The target is a GYD domain-containing protein: MGTYMALVDVTDETVQNVQDLATVWGDLTGDIEALGGELIDAYAILGEHDFVVIFEADGRDGAFQTSVSIERYGLDTQTMEIIPVDDLGGLVQDI

The starting antibody Fv, with VH and VL each numbered sequentially: VH: QVQLVQSGAEVKKPGASVKVSCKASGYISFFTKIHWVRQAPGQGLEWMGYIIIGLGETRYNEKFKGKATMTSDTSASTAYMELSSLRSDDTAVYYCARRVDVFHRGAYWGQGTTVTVSS VL: DIVMTQSPSTLSASVGDRVTITCKASQSIDNKLAWYQQKPGKAPKLLISDASTLQSGVPSRFSGSGSGTEFTLTISSLQPDDFATYFCQQSRPLPWTFGQGTKLEIK

Co-folded model of the target and the binder:
Amino acid sequence: MGTYMALVDVTDETVQNVQDLATVWGDLTGDIEALGGELIDAYAILGEHDFVVIFEADGRDGAFQTSVSIERYGLDTQTMEIIPVDDLGGLVQDI
Amino acid sequence: QVQLVQSGAEVKKPGASVKVSCKASGYISFFTKIHWVRQAPGQGLEWMGYIIIGLGETRYNEKFKGKATMTSDTSASTAYMELSSLRSDDTAVYYCARRVDVFHRGAYWGQGTTVTVSS
Amino acid sequence: DIVMTQSPSTLSASVGDRVTITCKASQSIDNKLAWYQQKPGKAPKLLISDASTLQSGVPSRFSGSGSGTEFTLTISSLQPDDFATYFCQQSRPLPWTFGQGTKLEIK
Repeated sequence: MGTYMALVDVTDETVQNVQDLATVWGDLTGDIEALGGELIDAYAILGEHDFVVIFEADGRDGAFQTSVSIERYGLDTQTMEIIPVDDLGGLVQDI
Repeated sequence: QVQLVQSGAEVKKPGASVKVSCKASGYISFFTKIHWVRQAPGQGLEWMGYIIIGLGETRYNEKFKGKATMTSDTSASTAYMELSSLRSDDTAVYYCARRVDVFHRGAYWGQGTTVTVSS
Repeated sequence: DIVMTQSPSTLSASVGDRVTITCKASQSIDNKLAWYQQKPGKAPKLLISDASTLQSGVPSRFSGSGSGTEFTLTISSLQPDDFATYFCQQSRPLPWTFGQGTKLEIK
């Protein structure tokens, strides 16, 4: 299992506000759990992207499956694995 | 600091219903899951399900479908669990709990609500 | 459902002892195991998450290890405040499942 962050853009012009997205968030929660993962949190953000979505998935394959699932709702994603900053010390020590 | 404060103890007769509340203080997100866990006297812990406070979405343990109904009031940061058609074997302490941070490395538990079902 | 099996069910020990509690999962849960302490009349208190991550405010005499199916909680030098019941919990997949508990009693 890994923790992933997706930068999300709305590409479907029919999705205009958070109330229109409420059904999408509910469906995504179930879809991600069916893939063995979990939707952890989502934030509306300022700048070039519309949302940040944080989710747990079963490794690389799970992360790709989750990103595809999000994109089916008229959303584009850039997905990356994240770790706590305090875990970096252990990784650097082994290099 | 997040706290989960539950409603007080209840004594009920068989066939009645009870509604337990769990109020979160401090920061919670729209997607926060409030889990419900029971502990019968002298027994271990059993997960009953969760509700996502902001969405009202629920997931039930199959064992408790039809017994438990979970709801939420987003504006009050409060989750509720109603138990219907109470029986003596529903006597337990009922906890609400949430996991914290985006890596789920922490947890907060309510103080528990004792529900006693007796004739 | 993943069955979590703890051993021993009861453990008698003295202050200063090193104690070990074992938890076995019926299938691999990676590192998705937590350890809780519970005292009579109180809610469970999280000690360790992700098999080995010590929670803030928990004394360093507590440690956890393991992955996959076998996990241990160790208390390196038992203190009077440590007499309680200890549970393991797996958090993925749903449903959450808990070990039956280990009661740690004063000898």

All structures and binding changes here are computed predictions, not measurements.

Q: The first variant changes VH threonine 32 to alanine, lysine 33 to arginine and glutamate 57 to aspartate, plus VL leucine 94 to tyrosine. VH Thr32 has no stable contact, Lys33 pairs with target Glu38 and bonds to the Leu39 backbone, and VH Glu57 rests on target Gly26. VL Leu94 grazes target Glu33. What happens?

A: Predicted affinity is about unchanged, so the starting design remains the template, the best design so far and the basis for the next variant. VH Arg33 adds a salt bridge to target Glu33 and VL Tyr94 hydrogen-bonds to target Glu38, but VH Asp57 and VL Arg92 lose packing, which may offset those gains.

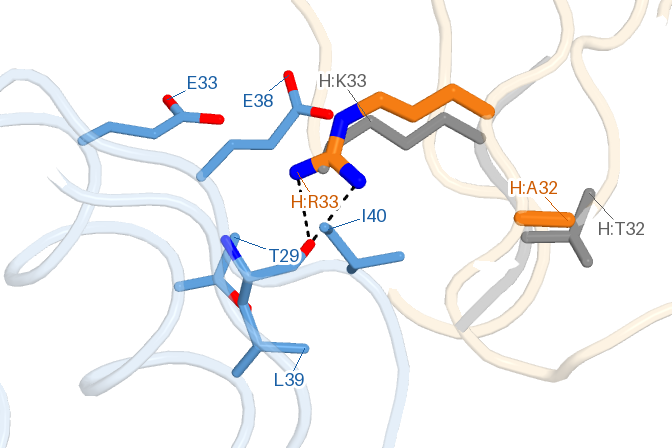
VH lysine 33 to arginine and threonine 32 to alanine near target Glu33 and Glu38, with old side chains gray, new ones orange and target residues blue. In every panel, a dashed line is a polar contact in that particular model; only those that persist from model to model count as bonds in the text.

Q: What about only VH lysine 33 to arginine and VL leucine 94 to tyrosine, beside target Glu38 and Glu33?

A: Predicted affinity increases, and this becomes the template. The new bonds to both target glutamates recur, and arginine's broad, charged tip probably suits the acidic pair. The two omitted substitutions appear, together, to have cancelled the benefit.

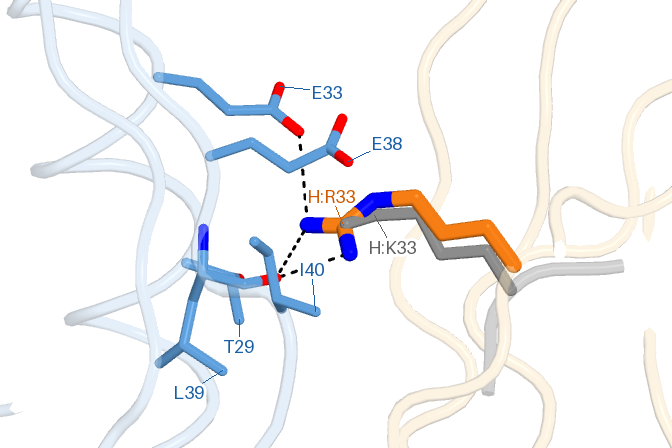
VH lysine 33 to arginine, with target Glu33, Glu38 and Leu39.

Q: VH Tyr50 hydrogen-bonds to target Glu33, and VH Phe103 nestles against target Thr3, Ile82, Ile83 and Pro84. VH His104 touches target Ile40, while VH Arg105 meets target Pro84 and Asp86. What follows from changing phenylalanine 103 to leucine, and tyrosine 50, histidine 104 and arginine 105 each to asparagine?

A: The set is predicted to be harmful. VH Leu103 misses target Ile83, and the asparagines keep almost no contact, probably being too short to span these gaps.

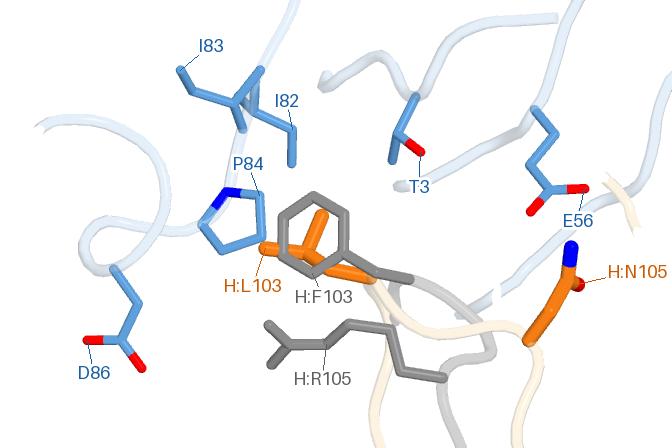
VH phenylalanine 103 to leucine and arginine 105 to asparagine, with target Ile83, Pro84 and Asp86.

Q: Suppose the substitutions are VH tyrosine 50 to isoleucine, valine 102 to tryptophan and histidine 104 to phenylalanine, with VL tyrosine 94 to arginine. The tyrosines bond to target Glu33 and Glu38, the valine touches target Ile40 and Ile54, and the histidine shares Ile40. How does this fare?

A: Predicted affinity decreases sharply. The antibody cannot be placed reliably, so its new contacts are unknown. Tryptophan may crowd the valine's site, and isoleucine lacks tyrosine's hydrogen-bonding group.

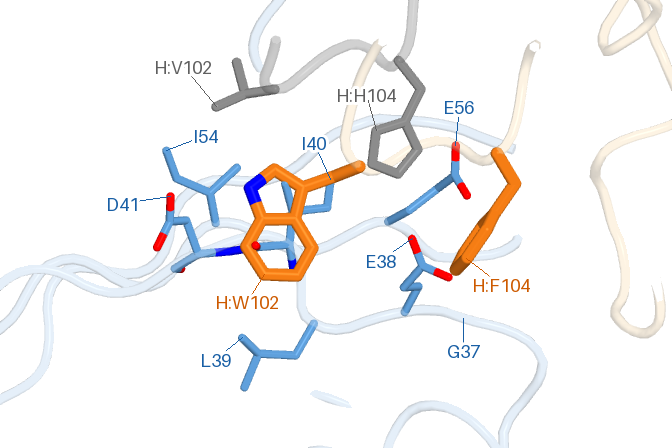
VH valine 102 to tryptophan and histidine 104 to phenylalanine, overlaid on the template's pose near target Ile40 and Ile54.

Q: VH Gly56 has no lasting contact, VH Phe103 covers the target's Ile82 to Pro84 loop, and VL Tyr94 bonds to target Glu38. What if glycine 56 goes to aspartate, and phenylalanine 103 and tyrosine 94 both go to leucine?

A: This is predicted to be very harmful, and no dependable binding arrangement emerges. Losing the rings and adding negative charge near an acidic surface could both contribute.

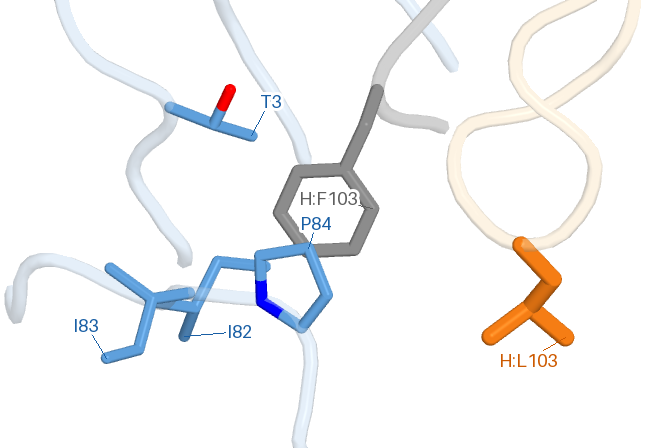
VH phenylalanine 103 to leucine, overlaid on the template's pose by target Thr3 and Ile82 to Pro84.

Q: VH Phe31 lies against target Trp25, Leu39, Asp41 and Ala42. VH Leu55 also touches that tryptophan, and VH His104 meets target Ile40. What comes of phenylalanine 31 to serine, leucine 55 to phenylalanine and histidine 104 to leucine?

A: A large decrease in predicted affinity follows, with the complex's geometry left uncertain. Small, polar serine probably cannot replace the ring's broad packing, though that substitution is not tested alone.

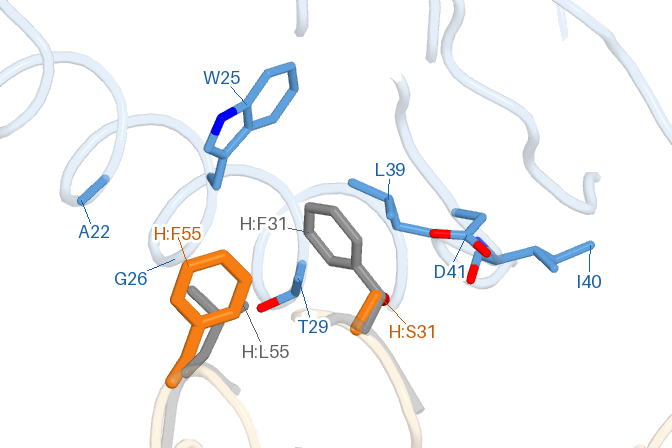
VH phenylalanine 31 to serine and leucine 55 to phenylalanine, superimposed on the template's pose near target Trp25 and Leu39.

Q: VL Arg92 touches target Met1 and forms salt bridges with target Glu38 and Glu56. What is the effect of arginine 92 to threonine, together with VH phenylalanine 103 to asparagine at the target's Ile82 to Pro84 loop?

A: Predicted affinity decreases greatly, and the modelled placement is unreliable. The likely cost is giving up charge pairing and hydrophobic contact at once.

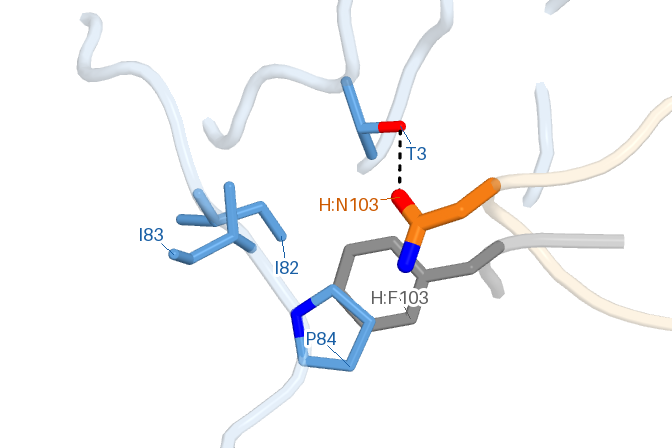
VH phenylalanine 103 to asparagine, with target Thr3 and Ile82 to Pro84.

Q: Consider VH serine 29 to lysine, phenylalanine 103 to tryptophan and histidine 104 to tyrosine, plus VL lysine 32 to tryptophan. On the target, the serine bonds to Asp41, the phenylalanine covers the same loop, the histidine touches Ile40, and the lysine meets Met1 and Glu56. What do larger side chains do?

A: Together they are predicted to be harmful. VH Lys29 pairs with target Asp41 and VH Trp103 keeps the loop contacts, but VH Tyr104 leaves target Ile40 and VL Trp32 cannot pair with target Glu56. The added bulk may fit less well.

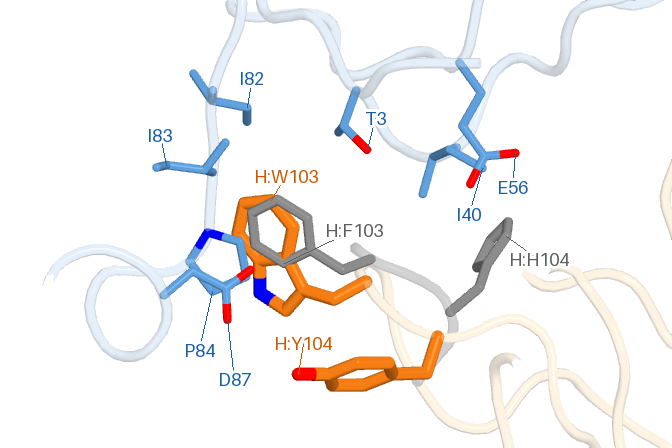
VH phenylalanine 103 to tryptophan and histidine 104 to tyrosine, with target Ile40, Pro84 and Asp87.

Q: VH Leu55 leans on target Trp25, while VH Arg99 only brushes target Glu38. How do leucine 55 to serine and arginine 99 to alanine compare with the template?

A: Predicted affinity decreases. Neither new residue holds a contact, and VH Ile52 and Glu57 lose their packing against target Thr29 and Gly26. This suggests that their whole loop sits more loosely on the target helix.

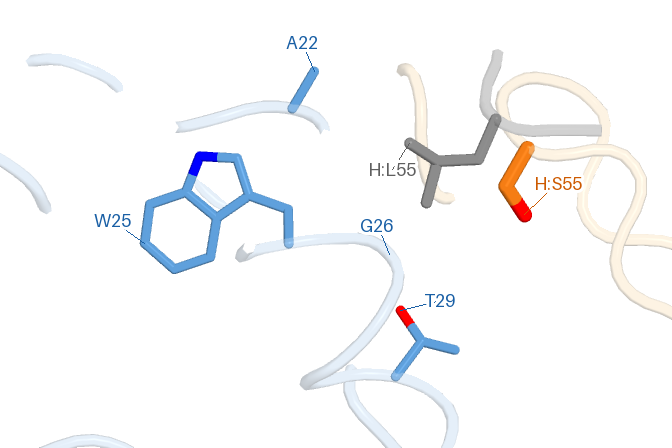
VH leucine 55 to serine, with target Trp25, Gly26 and Thr29.

Q: VH Glu57 rests on target Gly26, VH Arg59 pairs with target Glu33, and VL Lys32 touches target Met1 and pairs with target Glu56. What about glutamate 57 to valine, arginine 59 to lysine and lysine 32 to serine?

A: The combination is predicted to be helpful and becomes the template. VH Lys59 keeps its salt bridge, while VH Val57 and VL Ser32 only skim the target. These contacts do not explain the gain, though removing a glutamate near an acidic target may help.

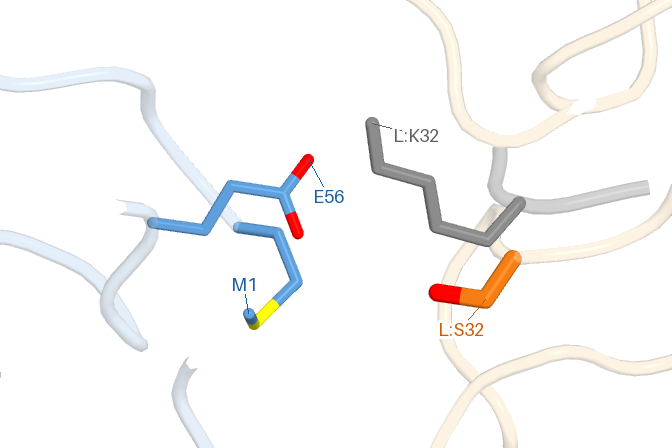
VL lysine 32 to serine, with target Met1 and Glu56.

Q: VH Ser29 hydrogen-bonds to target Asp41, and VL Ser32 now grazes target Met1. What results from serine 29 to glycine and serine 32 to lysine?

A: Predicted affinity decreases. VL Lys32 regains its salt bridge to target Glu56, but VH Arg99 loses its own, and VH Gly29 gives up the hydrogen bond. The lysine may merely compete for an acid that already has a partner. VL Asp30 also ends up near the like-charged target Asp58.

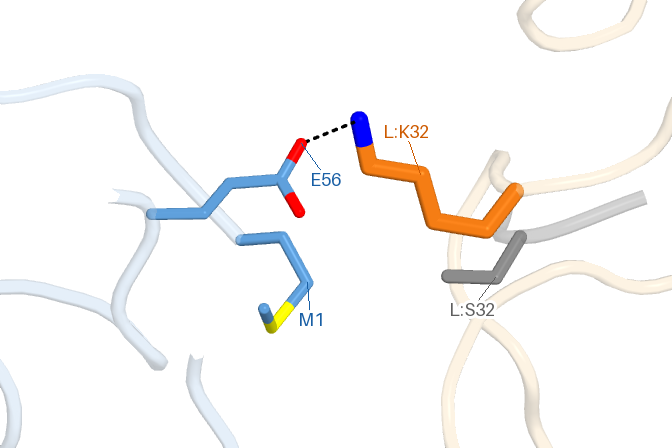
VL serine 32 to lysine, with target Met1 and Glu56.

Q: VH Arg33 engages target Glu33, Glu38 and the Leu39 backbone. VH Leu55 touches target Trp25, and VH Val57 skims target Gly26 and Thr29. Where do arginine 33 to histidine, leucine 55 to tyrosine and valine 57 to proline lead?

A: They are predicted to be harmful, despite new contacts that include VH Pro57 on target Thr29. VH Tyr55 holds no contact, and VH His33 keeps only its packing on target Glu38. Shorter and mostly neutral, histidine seems a poor match for this acidic patch.

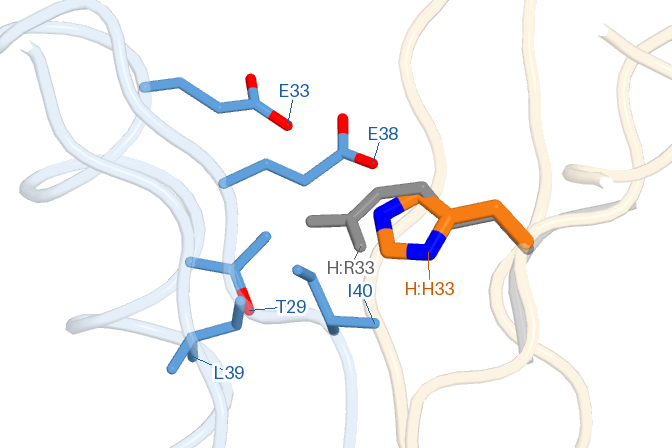
VH arginine 33 to histidine, with target Glu33, Glu38 and Leu39.

Q: Now take VH serine 29 to glycine, phenylalanine 30 to methionine, valine 57 to isoleucine and lysine 59 to arginine. The serine bonds to target Asp41, the phenylalanine has no stable partner, the valine skims the target helix, and the lysine pairs with target Glu33. What happens?

A: Predicted affinity increases, and all four enter the template. VH Met30 settles against target Trp25 and Ala42, and its backbone bonds to target Asp41. VH Tyr27 gains bonds to target Asp41 and Tyr43, VH Ile57 reaches target Gly26, and VH Arg59 keeps the salt bridge, although VH Leu55 loosens. Glycine 29 also appeared in a poorer variant, so any benefit from its flexibility may depend on the neighbouring methionine.

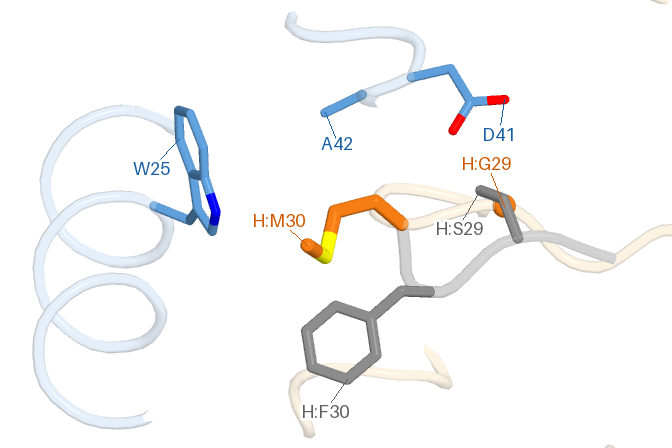
VH phenylalanine 30 to methionine and serine 29 to glycine, with target Trp25, Asp41 and Ala42.

Q: VH Arg33 and Arg59 both pair with target Glu33, VH Leu55 grazes target Trp25, and VH Phe103 covers the target's Ile82 to Pro84 loop. What if both arginines go to lysine, leucine 55 to serine and phenylalanine 103 to leucine?

A: Predicted affinity decreases steeply. VH Lys59 retains target Glu33, but VH Lys33 pairs with target Glu38 instead. VH Ser55 makes no lasting contact, and VH Leu103 again misses target Ile83. Several modest losses may add up.

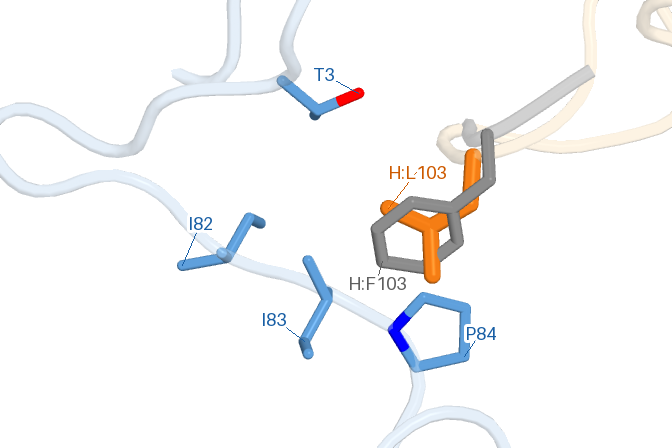
VH phenylalanine 103 to leucine, with target Thr3 and Ile82 to Pro84.

Q: VH Phe31 sits against target Trp25 and the Leu39 to Ala42 strand, VH Val102 touches target Ile40 and Ile54, and VL Asp30 bonds to the target's Met1 backbone. How do phenylalanine 31 to tyrosine, valine 102 to isoleucine and aspartate 30 to asparagine fare?

A: Though conservative, they are predicted to be very harmful. VH Tyr31 bonds to the target's Trp25 backbone but loses target Ile40, VH Ile102 keeps its contacts, and VL Asn30 loses the hydrogen bond. The contacts hardly explain so large a drop, though snug sites may have little room for extra atoms.

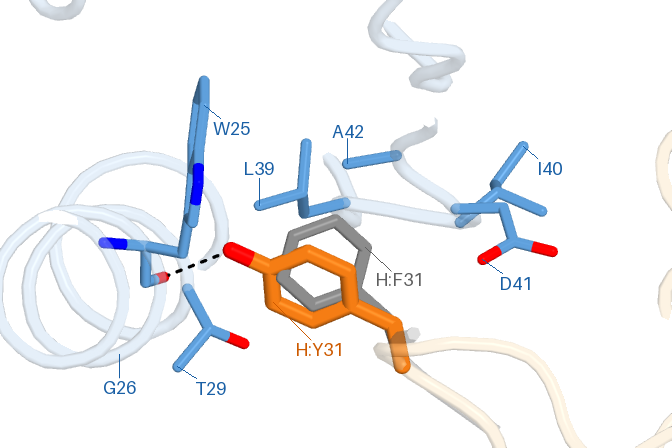
VH phenylalanine 31 to tyrosine, with target Trp25 and Leu39 to Ala42.

Q: Take VH methionine 30 to phenylalanine, isoleucine 57 to aspartate, arginine 59 to lysine and phenylalanine 103 to tyrosine. On the target, the methionine meets Trp25, Asp41 and Ala42, the isoleucine Gly26, the arginine Glu33, and the phenylalanine Thr3 and Ile82 to Pro84. What is the result?

A: There is a decrease in predicted affinity. VH Lys59 keeps the salt bridge, but VH Phe30 and Asp57 make only glancing contact, and VH Tyr103 loses target Ile82. Reduced nonpolar packing is a plausible cause.

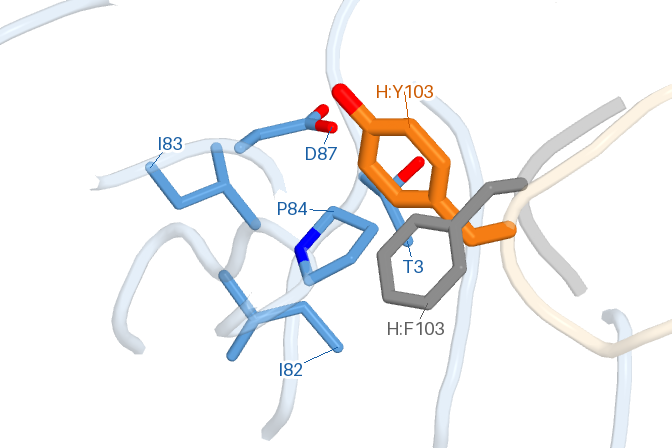
VH phenylalanine 103 to tyrosine, with target Thr3, Ile82 to Pro84 and Asp87.

Q: VH Tyr27 bonds to target Asp41 and Tyr43, and VH Phe31 spans target Trp25 and the adjacent strand. VH Ile52 touches target Thr29, and VH Val102 meets target Ile40 and Ile54. What about tyrosine 27 to methionine, phenylalanine 31 to lysine, isoleucine 52 to glutamine and valine 102 to leucine?

A: This variant is predicted to be very harmful and yields no trustworthy model of the complex. Putting a charge in the ring's largely nonpolar site and removing the tyrosine's hydroxyl are both plausible costs.

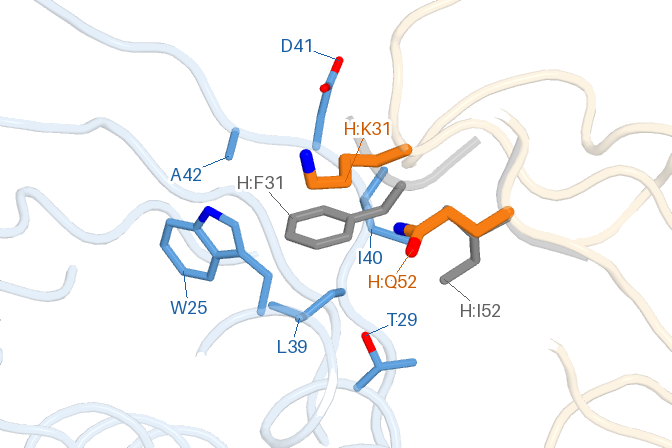
VH phenylalanine 31 to lysine and isoleucine 52 to glutamine, overlaid on the template's pose near target Trp25, Thr29 and Leu39.

The best design overall is the current template, with a large increase in predicted affinity over the start: VH: QVQLVQSGAEVKKPGASVKVSCKASGYIGMFTRIHWVRQAPGQGLEWMGYIIIGLGITRYNEKFKGKATMTSDTSASTAYMELSSLRSDDTAVYYCARRVDVFHRGAYWGQGTTVTVSS VL: DIVMTQSPSTLSASVGDRVTITCKASQSIDNSLAWYQQKPGKAPKLLISDASTLQSGVPSRFSGSGSGTEFTLTISSLQPDDFATYFCQQSRPYPWTFGQGTKLEIK

It carries VH Gly29, Met30, Arg33 and Ile57 with VL Ser32 and Tyr94, and its interface is modelled with confidence.

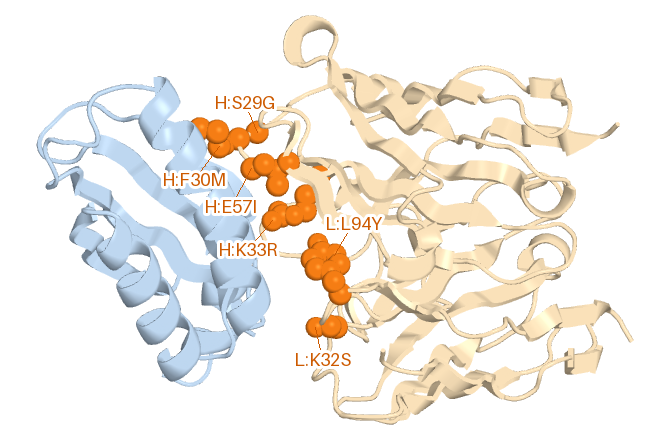
The whole final complex, with the target pale blue, the antibody pale orange and side chains that differ from the start as orange spheres.

The predictions favor closely fitted nonpolar side chains: VH Met30 and Phe31 between target Trp25 and the Leu39 to Ala42 strand, VH Val102 on target Ile40 and Ile54, and VH Phe103 on target Thr3 and Ile82 to Pro84. Along the target helix, they favor aliphatic residues at VH 52, 55 and 57.

For the target's acids, they favor arginines and tyrosine hydroxyls. VH Arg33, Tyr50 and Arg59 surround target Glu33, VH Arg99 and Arg105 with VL Tyr94 cover target Glu38 and Glu56, and VH Tyr27 bonds to target Asp41 and Tyr43. Not every salt bridge appears useful, since the best design has serine instead of lysine at VL 32.

The predictions argue against replacing VH Phe31, Tyr50, Val102, Phe103 or His104, and against an acid at VH 57 or histidine at VH 33. Because substitutions always came in groups, each preference for a single position remains an inference.